# A nanobody against the FeS assembly protein IscX

The surface of IscX that this nanobody covers is built around a short helix, which mixes small nonpolar side chains with charged and polar ones. An acidic loop and the beginning of the next helix lie alongside it. The target is a small protein from Gammaproteobacteria, and the binder is a single antibody domain of 120 residues. Nothing described here has been made or assayed: structures and outcomes alike are predictions.

Target sequence: MICWTDSLEIAISLADNFPEIDPKTINFVDLRALVLNLEDFEEADSKCGERVLEAIQMNWIEEIE

Starting nanobody: QVQLQESGGGLVQAGGSLRLSCAASGSISSISIMGWYRQAPGKQRELVAHSTLSGFTLYADSVKGRFTISRDNAKNTVYLQMNSLKPEDTAVYYCNAQRETSDGEFEQYWGQGTQVTVSS

The predicted pose of the binder on its target:
């Protein structure tokens, strides 16, 4: 189980599940929807936010390079 | 404030179809994500489908190919067309709306839920 604070683990899952999507151009609304779609993701008490989404995006870009 | 009202649930035979509706009212101008979740007894609530303003649609693997999310912007309503229903689709289905309140932060709104029961 992963939550919003697990930005690296989220990014790995995004790279595995959505190899066709370019993380450099995704907007934050669509990025949030993708994260919420991950089977292992649970929001629990963690909160989405700019820093978290930026970290997820950055880690996702790194993961596919 | 956003109010969500679901309708369209009911009892249906396996292999049948239902269409759920969710009408949004109130301060709806900034809703960026709408979708459906479901919860079966003794299980956690799970995502079924999302639709974003950019036209992006996402489905849980368990419903891909069988369920379709769509919207009617004139009525501020989203639909879930559920085909080829199975007993494991039995759950309370909740409409969900999300509004971005600041960069990267979101508020969520939930309907009261509609029961879908699929008999074998």
């Amino acid at each position: 189980m992963i939550c919003w604070t697990d930005s690296l683990e989220i990014a790995i899952s995004l790279a595995d599940n959505f190899p066709e999507i370019d993380p450099k151009t995704i907007n934050f609304v669509d990025l949030r929807a993708l994260v919420l779609n991950l089977e292992d993701f649970e929001e629990a008490d963690s909160k989405c936010g700019e820093r978290v989404l930026e970290a997820i995006q950055m880690n996702w870009i790194e993961e596919i390079e | 404030q956003v109010q969500l009202q679901e309708s369209g649930g009911g009892l249906v035979q396996a292999g049948g179809s239902l269409r759920l509706s969710c009408a949004a009212s109130g301060s709806i101008s900034s809703i960026s994500i709408m979708g459906w979740y479901r919860q079966a007894p003794g299980k956690q609530r799970e995502l079924v489908a999302h639709s974003t303003l950019s036209g992006f649609t996402l489905y849980a693997d368990s419903v891909k190919g069988r369920f379709t999310i769509s919207r009617d912007n004139a009525k501020n309503t989203v639909y879930l067309q559920m085909n080829s229903l199975k007993p494991e689709d039995t759950a309370v289905y909740y409409c969900n709306a999300q509004r971005e309140t600041s960069d990267g932060e979101f508020e969520q709104y939930w309907g009261q839920g509609t029961q879908v029961t699929v008999s074998s």

Residues are numbered sequentially along each chain, not by an antibody numbering scheme.

In the starting model, the binder's CDR2 lies along the central helix. Its Thr52 and Ser54 hydrogen-bond to target Asp30, while its Phe56 and Leu58 cover the region around target Leu34. Ser32 and Ile33 of CDR1 meet target Val29. From CDR3, Phe106 rests against target Val29, Arg32 and Cys48, and Gln98 and Gln108 hydrogen-bond to target Arg32 and Glu43, respectively.

Each trial makes one or more replacements in the incumbent, the best design up to that point, and is judged against it.

## Trial 1: Thr52→His

Replacing Thr52 in CDR2 with histidine makes predicted affinity fall sharply. Threonine both touches target Val29 and hydrogen-bonds to target Asp30. The variant cannot be placed on the target with confidence, so its contacts are unknown. An imidazole ring is probably too bulky to fit where the short threonine does.

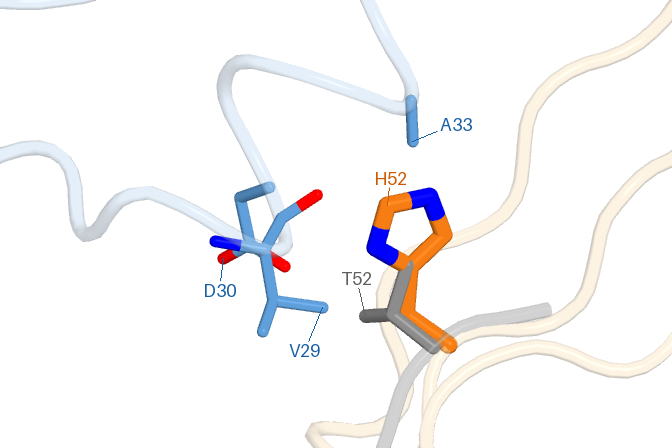
Thr52→His overlaid on the incumbent's pose near target Val29, Asp30 and Ala33, with the old side chain gray, the new one orange and target residues blue. Each close-up shows one of several predicted models, with close polar atoms joined by dashes; the text goes by what most predictions agree on, which may be fewer bonds.

## Trial 2: Phe106→Arg

With arginine in place of Phe106 in CDR3, predicted affinity decreases greatly. The phenyl ring lies against target Val29, Arg32 and Cys48, whereas the variant has no reliable binding geometry. Arginine presumably gives up a flat, nonpolar surface while bringing a positive charge close to the target's own Arg32.

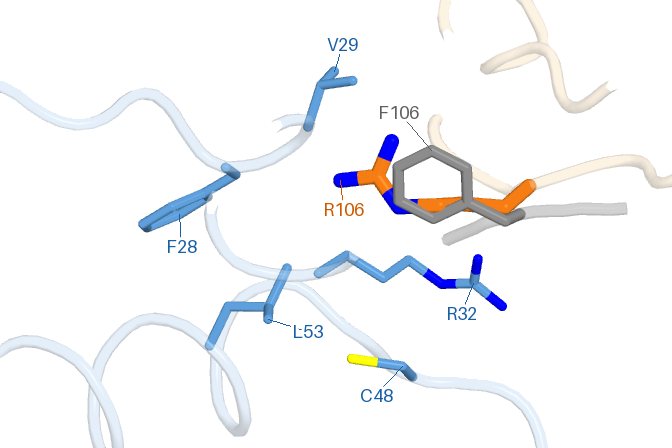
Phe106→Arg beside target Phe28, Val29, Arg32, Cys48 and Leu53.

## Trial 3: Ile33→Met and Phe106→Tyr

Methionine at CDR1 position 33 and tyrosine at CDR3 position 106 together bring a decrease in predicted affinity. Both positions keep contact with target Arg32 but leave target Val29, with Met33 reaching the target's Ala33 and Tyr106 its Leu53. Elsewhere, binder Phe56 parts from target Ile21 and binder Asp103 from target Glu50, which gains a backbone hydrogen bond to binder Gly104. Poorer burial of Val29 may explain the result, though neither replacement can be singled out.

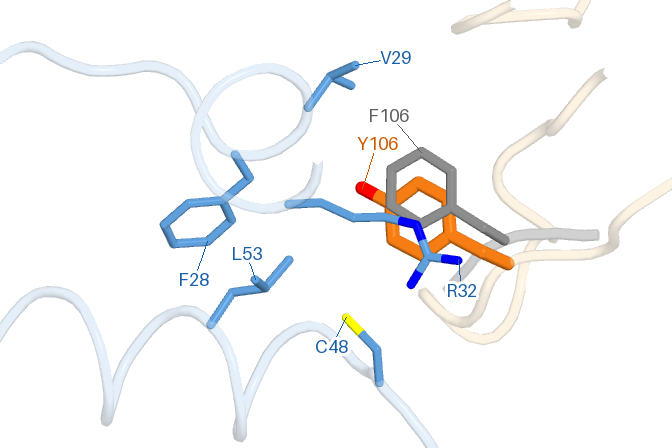
Phe106→Tyr beside target Phe28, Val29, Arg32, Cys48 and Leu53.

## Trial 4: Leu58→Thr

Predicted affinity rises when Leu58 in CDR2 becomes threonine. The smaller side chain touches the same target residues: Ala33, Leu34 and Asn37. In CDR3, Asp103 draws back from target Glu50, easing an approach of like charges, and Gly104 loses its backbone hydrogen bond to target Gly49. The contacts do not establish a cause, but a compact, β-branched residue may sit more comfortably against the helix. The Thr58 design becomes the incumbent.

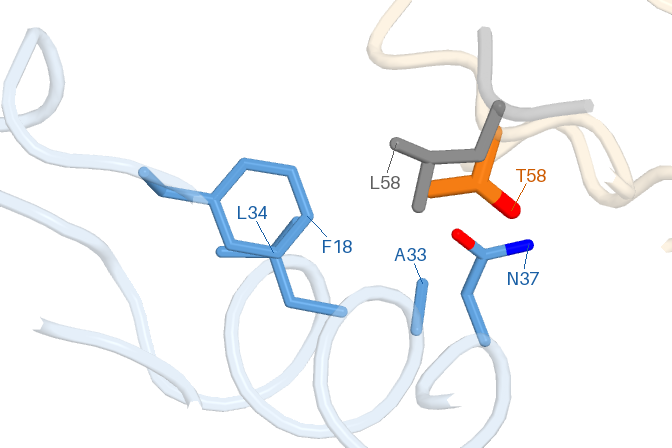
Leu58→Thr beside target Phe18, Ala33, Leu34 and Asn37.

## Trial 5: Ser32→Glu and Thr52→Ile

Glutamate at CDR1 position 32, paired with isoleucine at CDR2 position 52, produces a steep fall in predicted affinity. Both original residues touch target Val29, and the variant yields no dependable complex. Isoleucine keeps threonine's branching but lacks the hydroxyl that can bond to target Asp30. That is a plausible cause, although the longer, charged Glu32 may contribute.

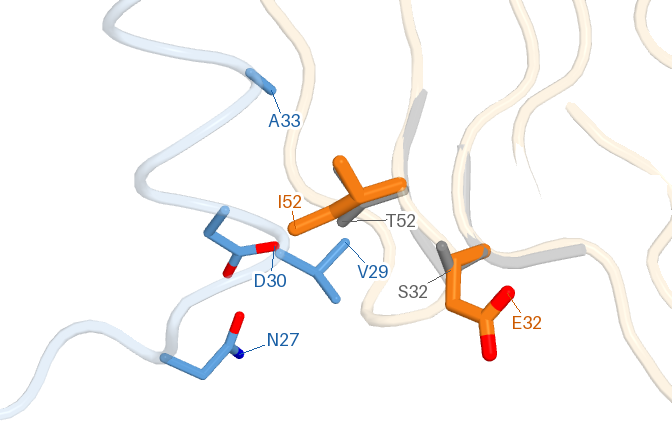
Thr52→Ile and Ser32→Glu overlaid on the incumbent's pose near target Asn27, Val29, Asp30 and Ala33.

## Trial 6: Phe56→Leu and Phe106→Leu

When Phe56 in CDR2 and Phe106 in CDR3 both become leucine, predicted affinity falls substantially. The first ring covers target Asp30 and Leu34, and the second covers target Val29, Arg32 and Cys48. Without them, the binder's position is uncertain. Leucine preserves nonpolar character but offers no broad, flat face, which could matter at either site.

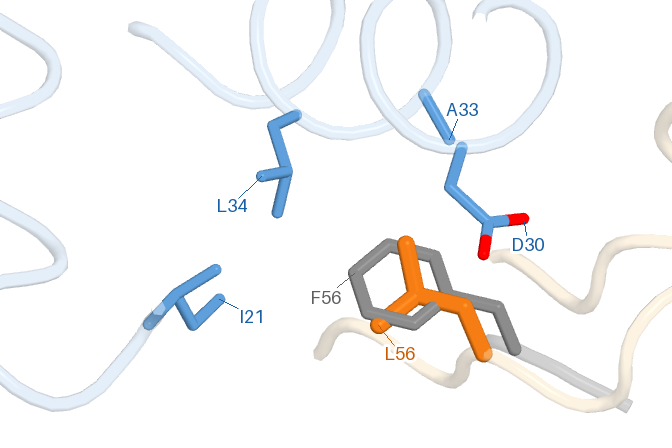
Phe56→Leu beside target Ile21, Asp30, Ala33 and Leu34.

## Trial 7: Asp103→Lys

Exchanging Asp103 in CDR3 for lysine leaves predicted affinity essentially unchanged. The aspartate only grazes target Gly49 and Glu50, and the lysine makes no lasting contact. Binder Tyr59 also loses its backbone hydrogen bond to target Asn37. A positive charge might seem suited to an acidic target, but this one apparently sits too far out to help. The incumbent keeps Asp103.

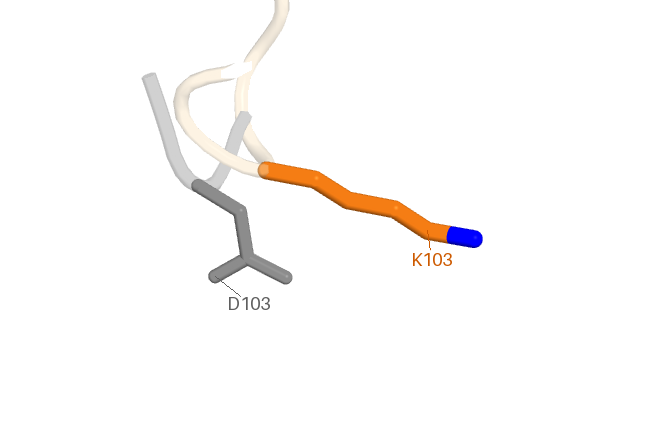
Asp103→Lys, with no target residue near enough to be drawn.

## Trial 8: Thr52→Arg and Ser54→Asp

A large decrease in predicted affinity follows the introduction of Arg52 and Asp54 into CDR2. Both hydroxyl side chains that bond to target Asp30 are removed, and no convincing complex emerges. Arginine could in principle pair with that carboxylate, but it is probably too long for the site. Aspartate at 54 would meanwhile put a like charge where a donor stood.

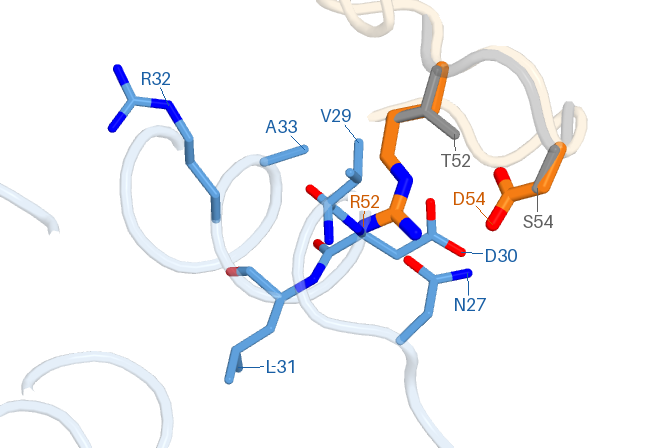
Thr52→Arg and Ser54→Asp overlaid on the incumbent's pose near target Asn27, Val29, Asp30, Leu31, Arg32 and Ala33.

## Trial 9: Thr58→Asn

Asparagine in place of Thr58 causes predicted affinity to fall markedly. Threonine lies against target Ala33, Leu34 and Asn37. Asparagine keeps the contact with Asn37 and hydrogen-bonds to the backbone of Ala33, but it leaves Leu34, while binder Phe56 comes to touch Ala33. The new bond apparently does not repay the cost of putting an amide on a partly nonpolar patch.

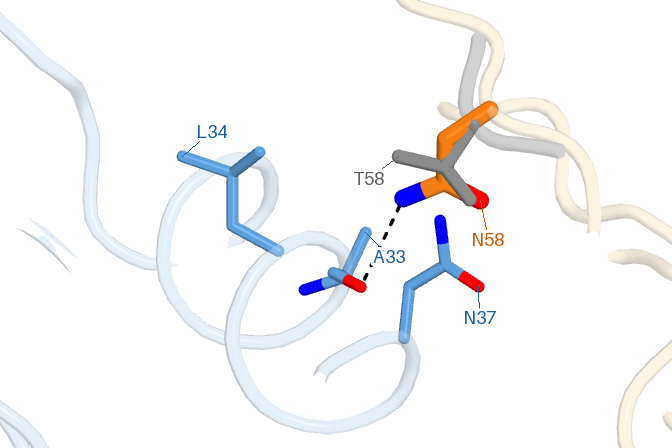
Thr58→Asn beside target Ala33, Leu34 and Asn37.

## Trial 10: Phe56→Leu and Thr58→Val

With leucine at 56 and valine at 58 in CDR2, predicted affinity holds about level. Leu56 retains the phenylalanine's contacts with target Asp30 and Leu34. Val58, which closely matches threonine in shape, keeps only target Asn37. In this pairing, neither the ring nor the hydroxyl is essential, which suggests that Phe106→Leu was the more costly replacement in trial 6. The incumbent stays as it is.

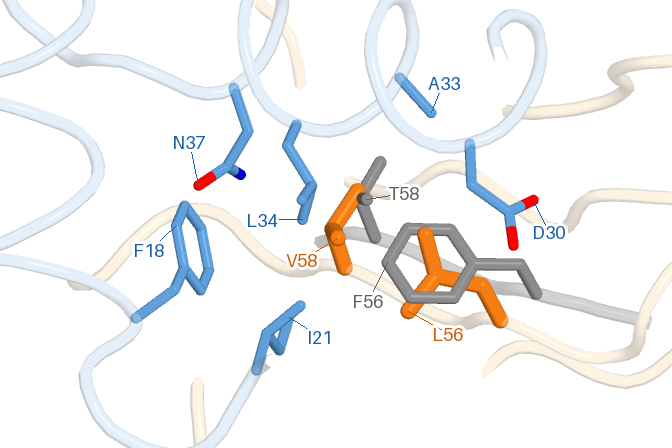
Phe56→Leu and Thr58→Val beside target Phe18, Ile21, Asp30, Ala33, Leu34 and Asn37.

## Trial 11: Ser32→Trp and Tyr59→Asn

Predicted affinity decreases steeply with tryptophan at CDR1 position 32 and asparagine at CDR2 position 59. The binder takes up a different pose. Where Ser32 touched target Val29, Trp32 lies on target Gly49 and Glu50. Where Tyr59 made a backbone hydrogen bond to target Asn37, Asn59 merely brushes target Lys24 and Thr25. The indole may be too large for the original arrangement, but the effects of the two replacements cannot be separated.

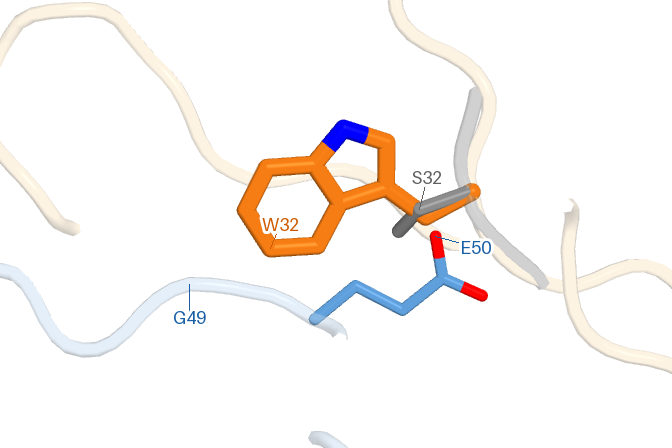
Ser32→Trp near target Gly49 and Glu50, with the incumbent overlaid on the variant's pose.

## Trial 12: Tyr59→Phe and Phe106→His

Combining phenylalanine at CDR2 position 59 with histidine at CDR3 position 106 makes predicted affinity fall a long way. Phe59 preserves the backbone hydrogen bond to target Asn37. His106 touches and hydrogen-bonds to target Arg32 but gives up target Val29 and Cys48. The pose shifts, and binder Asp61 moves away from the like charge of target Glu39. Lost nonpolar contact at 106 is the likelier explanation, although Phe59 is not tested alone.

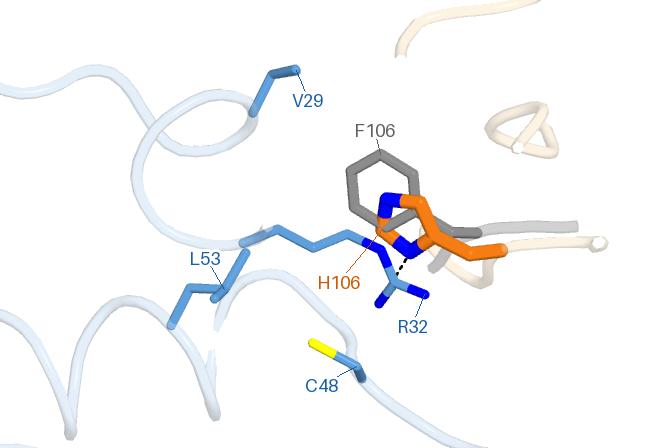
Phe106→His beside target Val29, Arg32, Cys48 and Leu53.

## Trial 13: Phe56→Leu and Thr58→Asn

Leucine at 56 and asparagine at 58 give a severe decrease in predicted affinity. The original CDR2 pair covers target Asp30, Ala33, Leu34 and Asn37, but neither new residue maintains any contact with the target. Because Leu56 is tolerated beside valine and Asn58 is costly by itself, the asparagine is the probable cause.

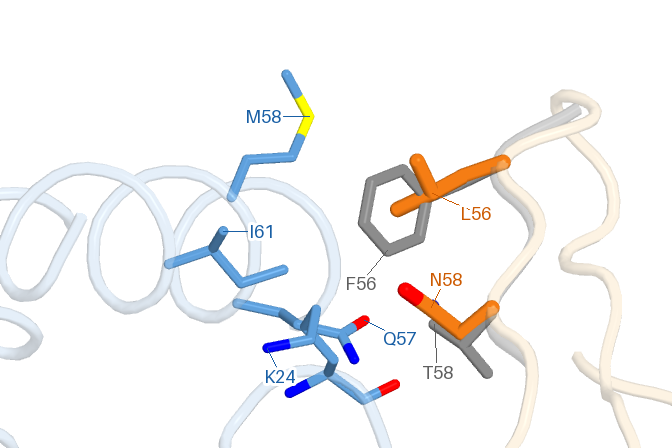
Phe56→Leu and Thr58→Asn, with the incumbent overlaid on the variant's pose and target Lys24, Gln57, Met58 and Ile61 drawn.

## Trial 14: Thr52→Ile and Ser54→Asp

When CDR2 carries isoleucine at 52 and aspartate at 54, predicted affinity falls sharply. The original threonine and serine both hydrogen-bond to target Asp30, and the variant has no trustworthy placement. A hydrocarbon side chain and a carboxylate would probably leave Asp30 without donors and facing a like charge. Their separate costs remain unknown.

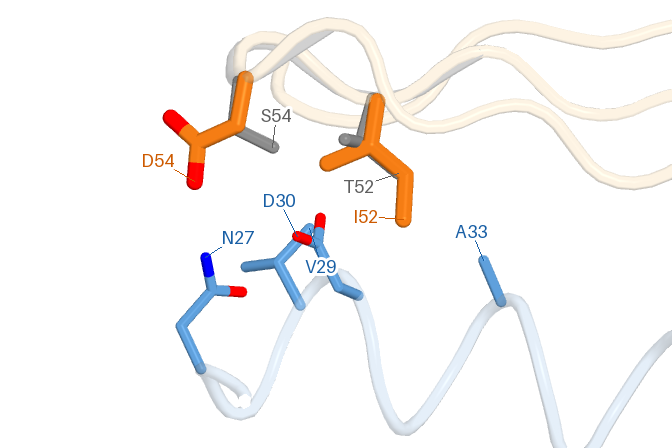
Thr52→Ile and Ser54→Asp overlaid on the incumbent's pose near target Asn27, Val29, Asp30 and Ala33.

## Trial 15: Ser32→Asp and Glu100→Leu

Aspartate at CDR1 position 32, together with leucine at CDR3 position 100, brings an increase in predicted affinity. Asp32 keeps the serine's contact with target Val29. Whereas Glu100 scarcely reaches Val29, Leu100 settles against target Glu50, and binder Phe106 gains contact with target Leu53. Leucine may help by covering the nonpolar stem of Glu50 while removing a negative charge near it, but the gain can be assigned only to the pair. Both replacements pass into the new incumbent.

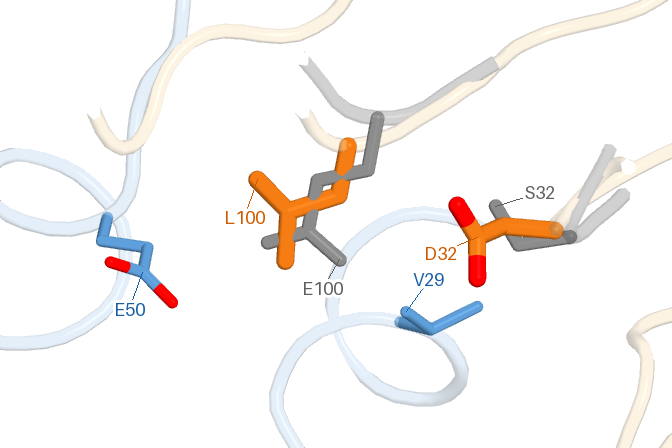
Ser32→Asp and Glu100→Leu beside target Val29 and Glu50.

## Trial 16: Thr52→Asn and Gln108→His

With asparagine at CDR2 position 52 and histidine at CDR3 position 108, predicted affinity decreases heavily. In the incumbent, Thr52 fits against target Val29 and Asp30 and bonds to the latter, while Gln108 bonds to target Glu43. The variant's binding geometry is unresolved. Asparagine can donate a hydrogen bond but lacks threonine's methyl group and shape, so polarity alone may be insufficient at 52. His108 could also bear some of the cost.

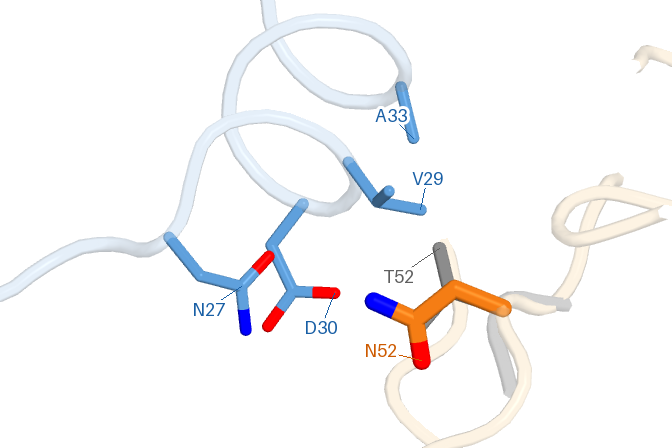
Thr52→Asn overlaid on the incumbent's pose near target Asn27, Val29, Asp30 and Ala33.

## The resulting design

The best design is that of trial 15, which carries Ser32→Asp, Leu58→Thr and Glu100→Leu. Its predicted affinity is far above that of the starting nanobody, and its interface is modelled with confidence.

Final nanobody: QVQLQESGGGLVQAGGSLRLSCAASGSISSIDIMGWYRQAPGKQRELVAHSTLSGFTTYADSVKGRFTISRDNAKNTVYLQMNSLKPEDTAVYYCNAQRLTSDGEFEQYWGQGTQVTVSS

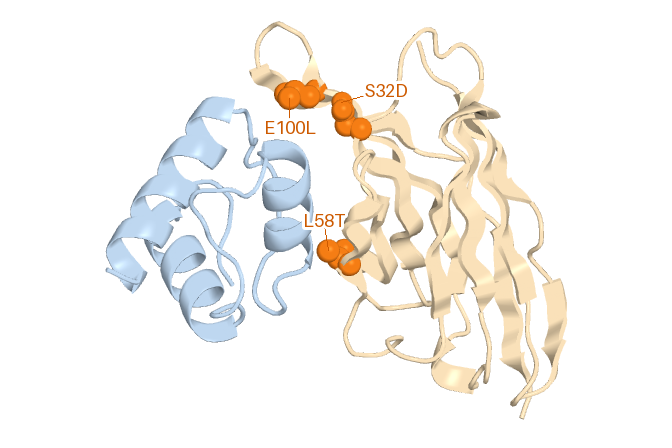
The whole final complex, with the target pale blue, the binder pale orange and side chains that differ from the start as orange spheres.

## What IscX wants from a binder

The predictions favor small hydroxyl side chains facing target Asp30, supplied by binder Thr52 and Ser54. Every variant that replaces Thr52 has much lower predicted affinity, although only histidine is tried alone, and Ser54 is changed only in company with it.

They also favor nonpolar cover for target Val29 and the stem of target Arg32, from binder Ile33 and Phe106. No variant lacking that phenylalanine matches its incumbent. Further along the helix, near target Ala33, Leu34 and Asn37, binder position 58 does best with a compact, β-branched side chain. Threonine is preferred to leucine there, and valine is acceptable alongside Leu56. Position 56 appears to accept either an aromatic or an aliphatic residue.

At the rim, the models favor the pairing of a short aspartate at binder position 32 with a leucine at 100 that rests on target Glu50. The final design also retains hydrogen bonds from binder Gln98 to target Arg32, from binder Gln108 to target Glu43, and from the backbone of binder Tyr59 to target Asn37, though none is shown to be essential.

The predictions argue against added bulk at 52, an asparagine at 58, and charged or polar substitutes for Phe106. A positive charge at 103, out of the target's reach, brings no computed benefit, and a new hydrogen bond appears to be a poor exchange for close nonpolar contact.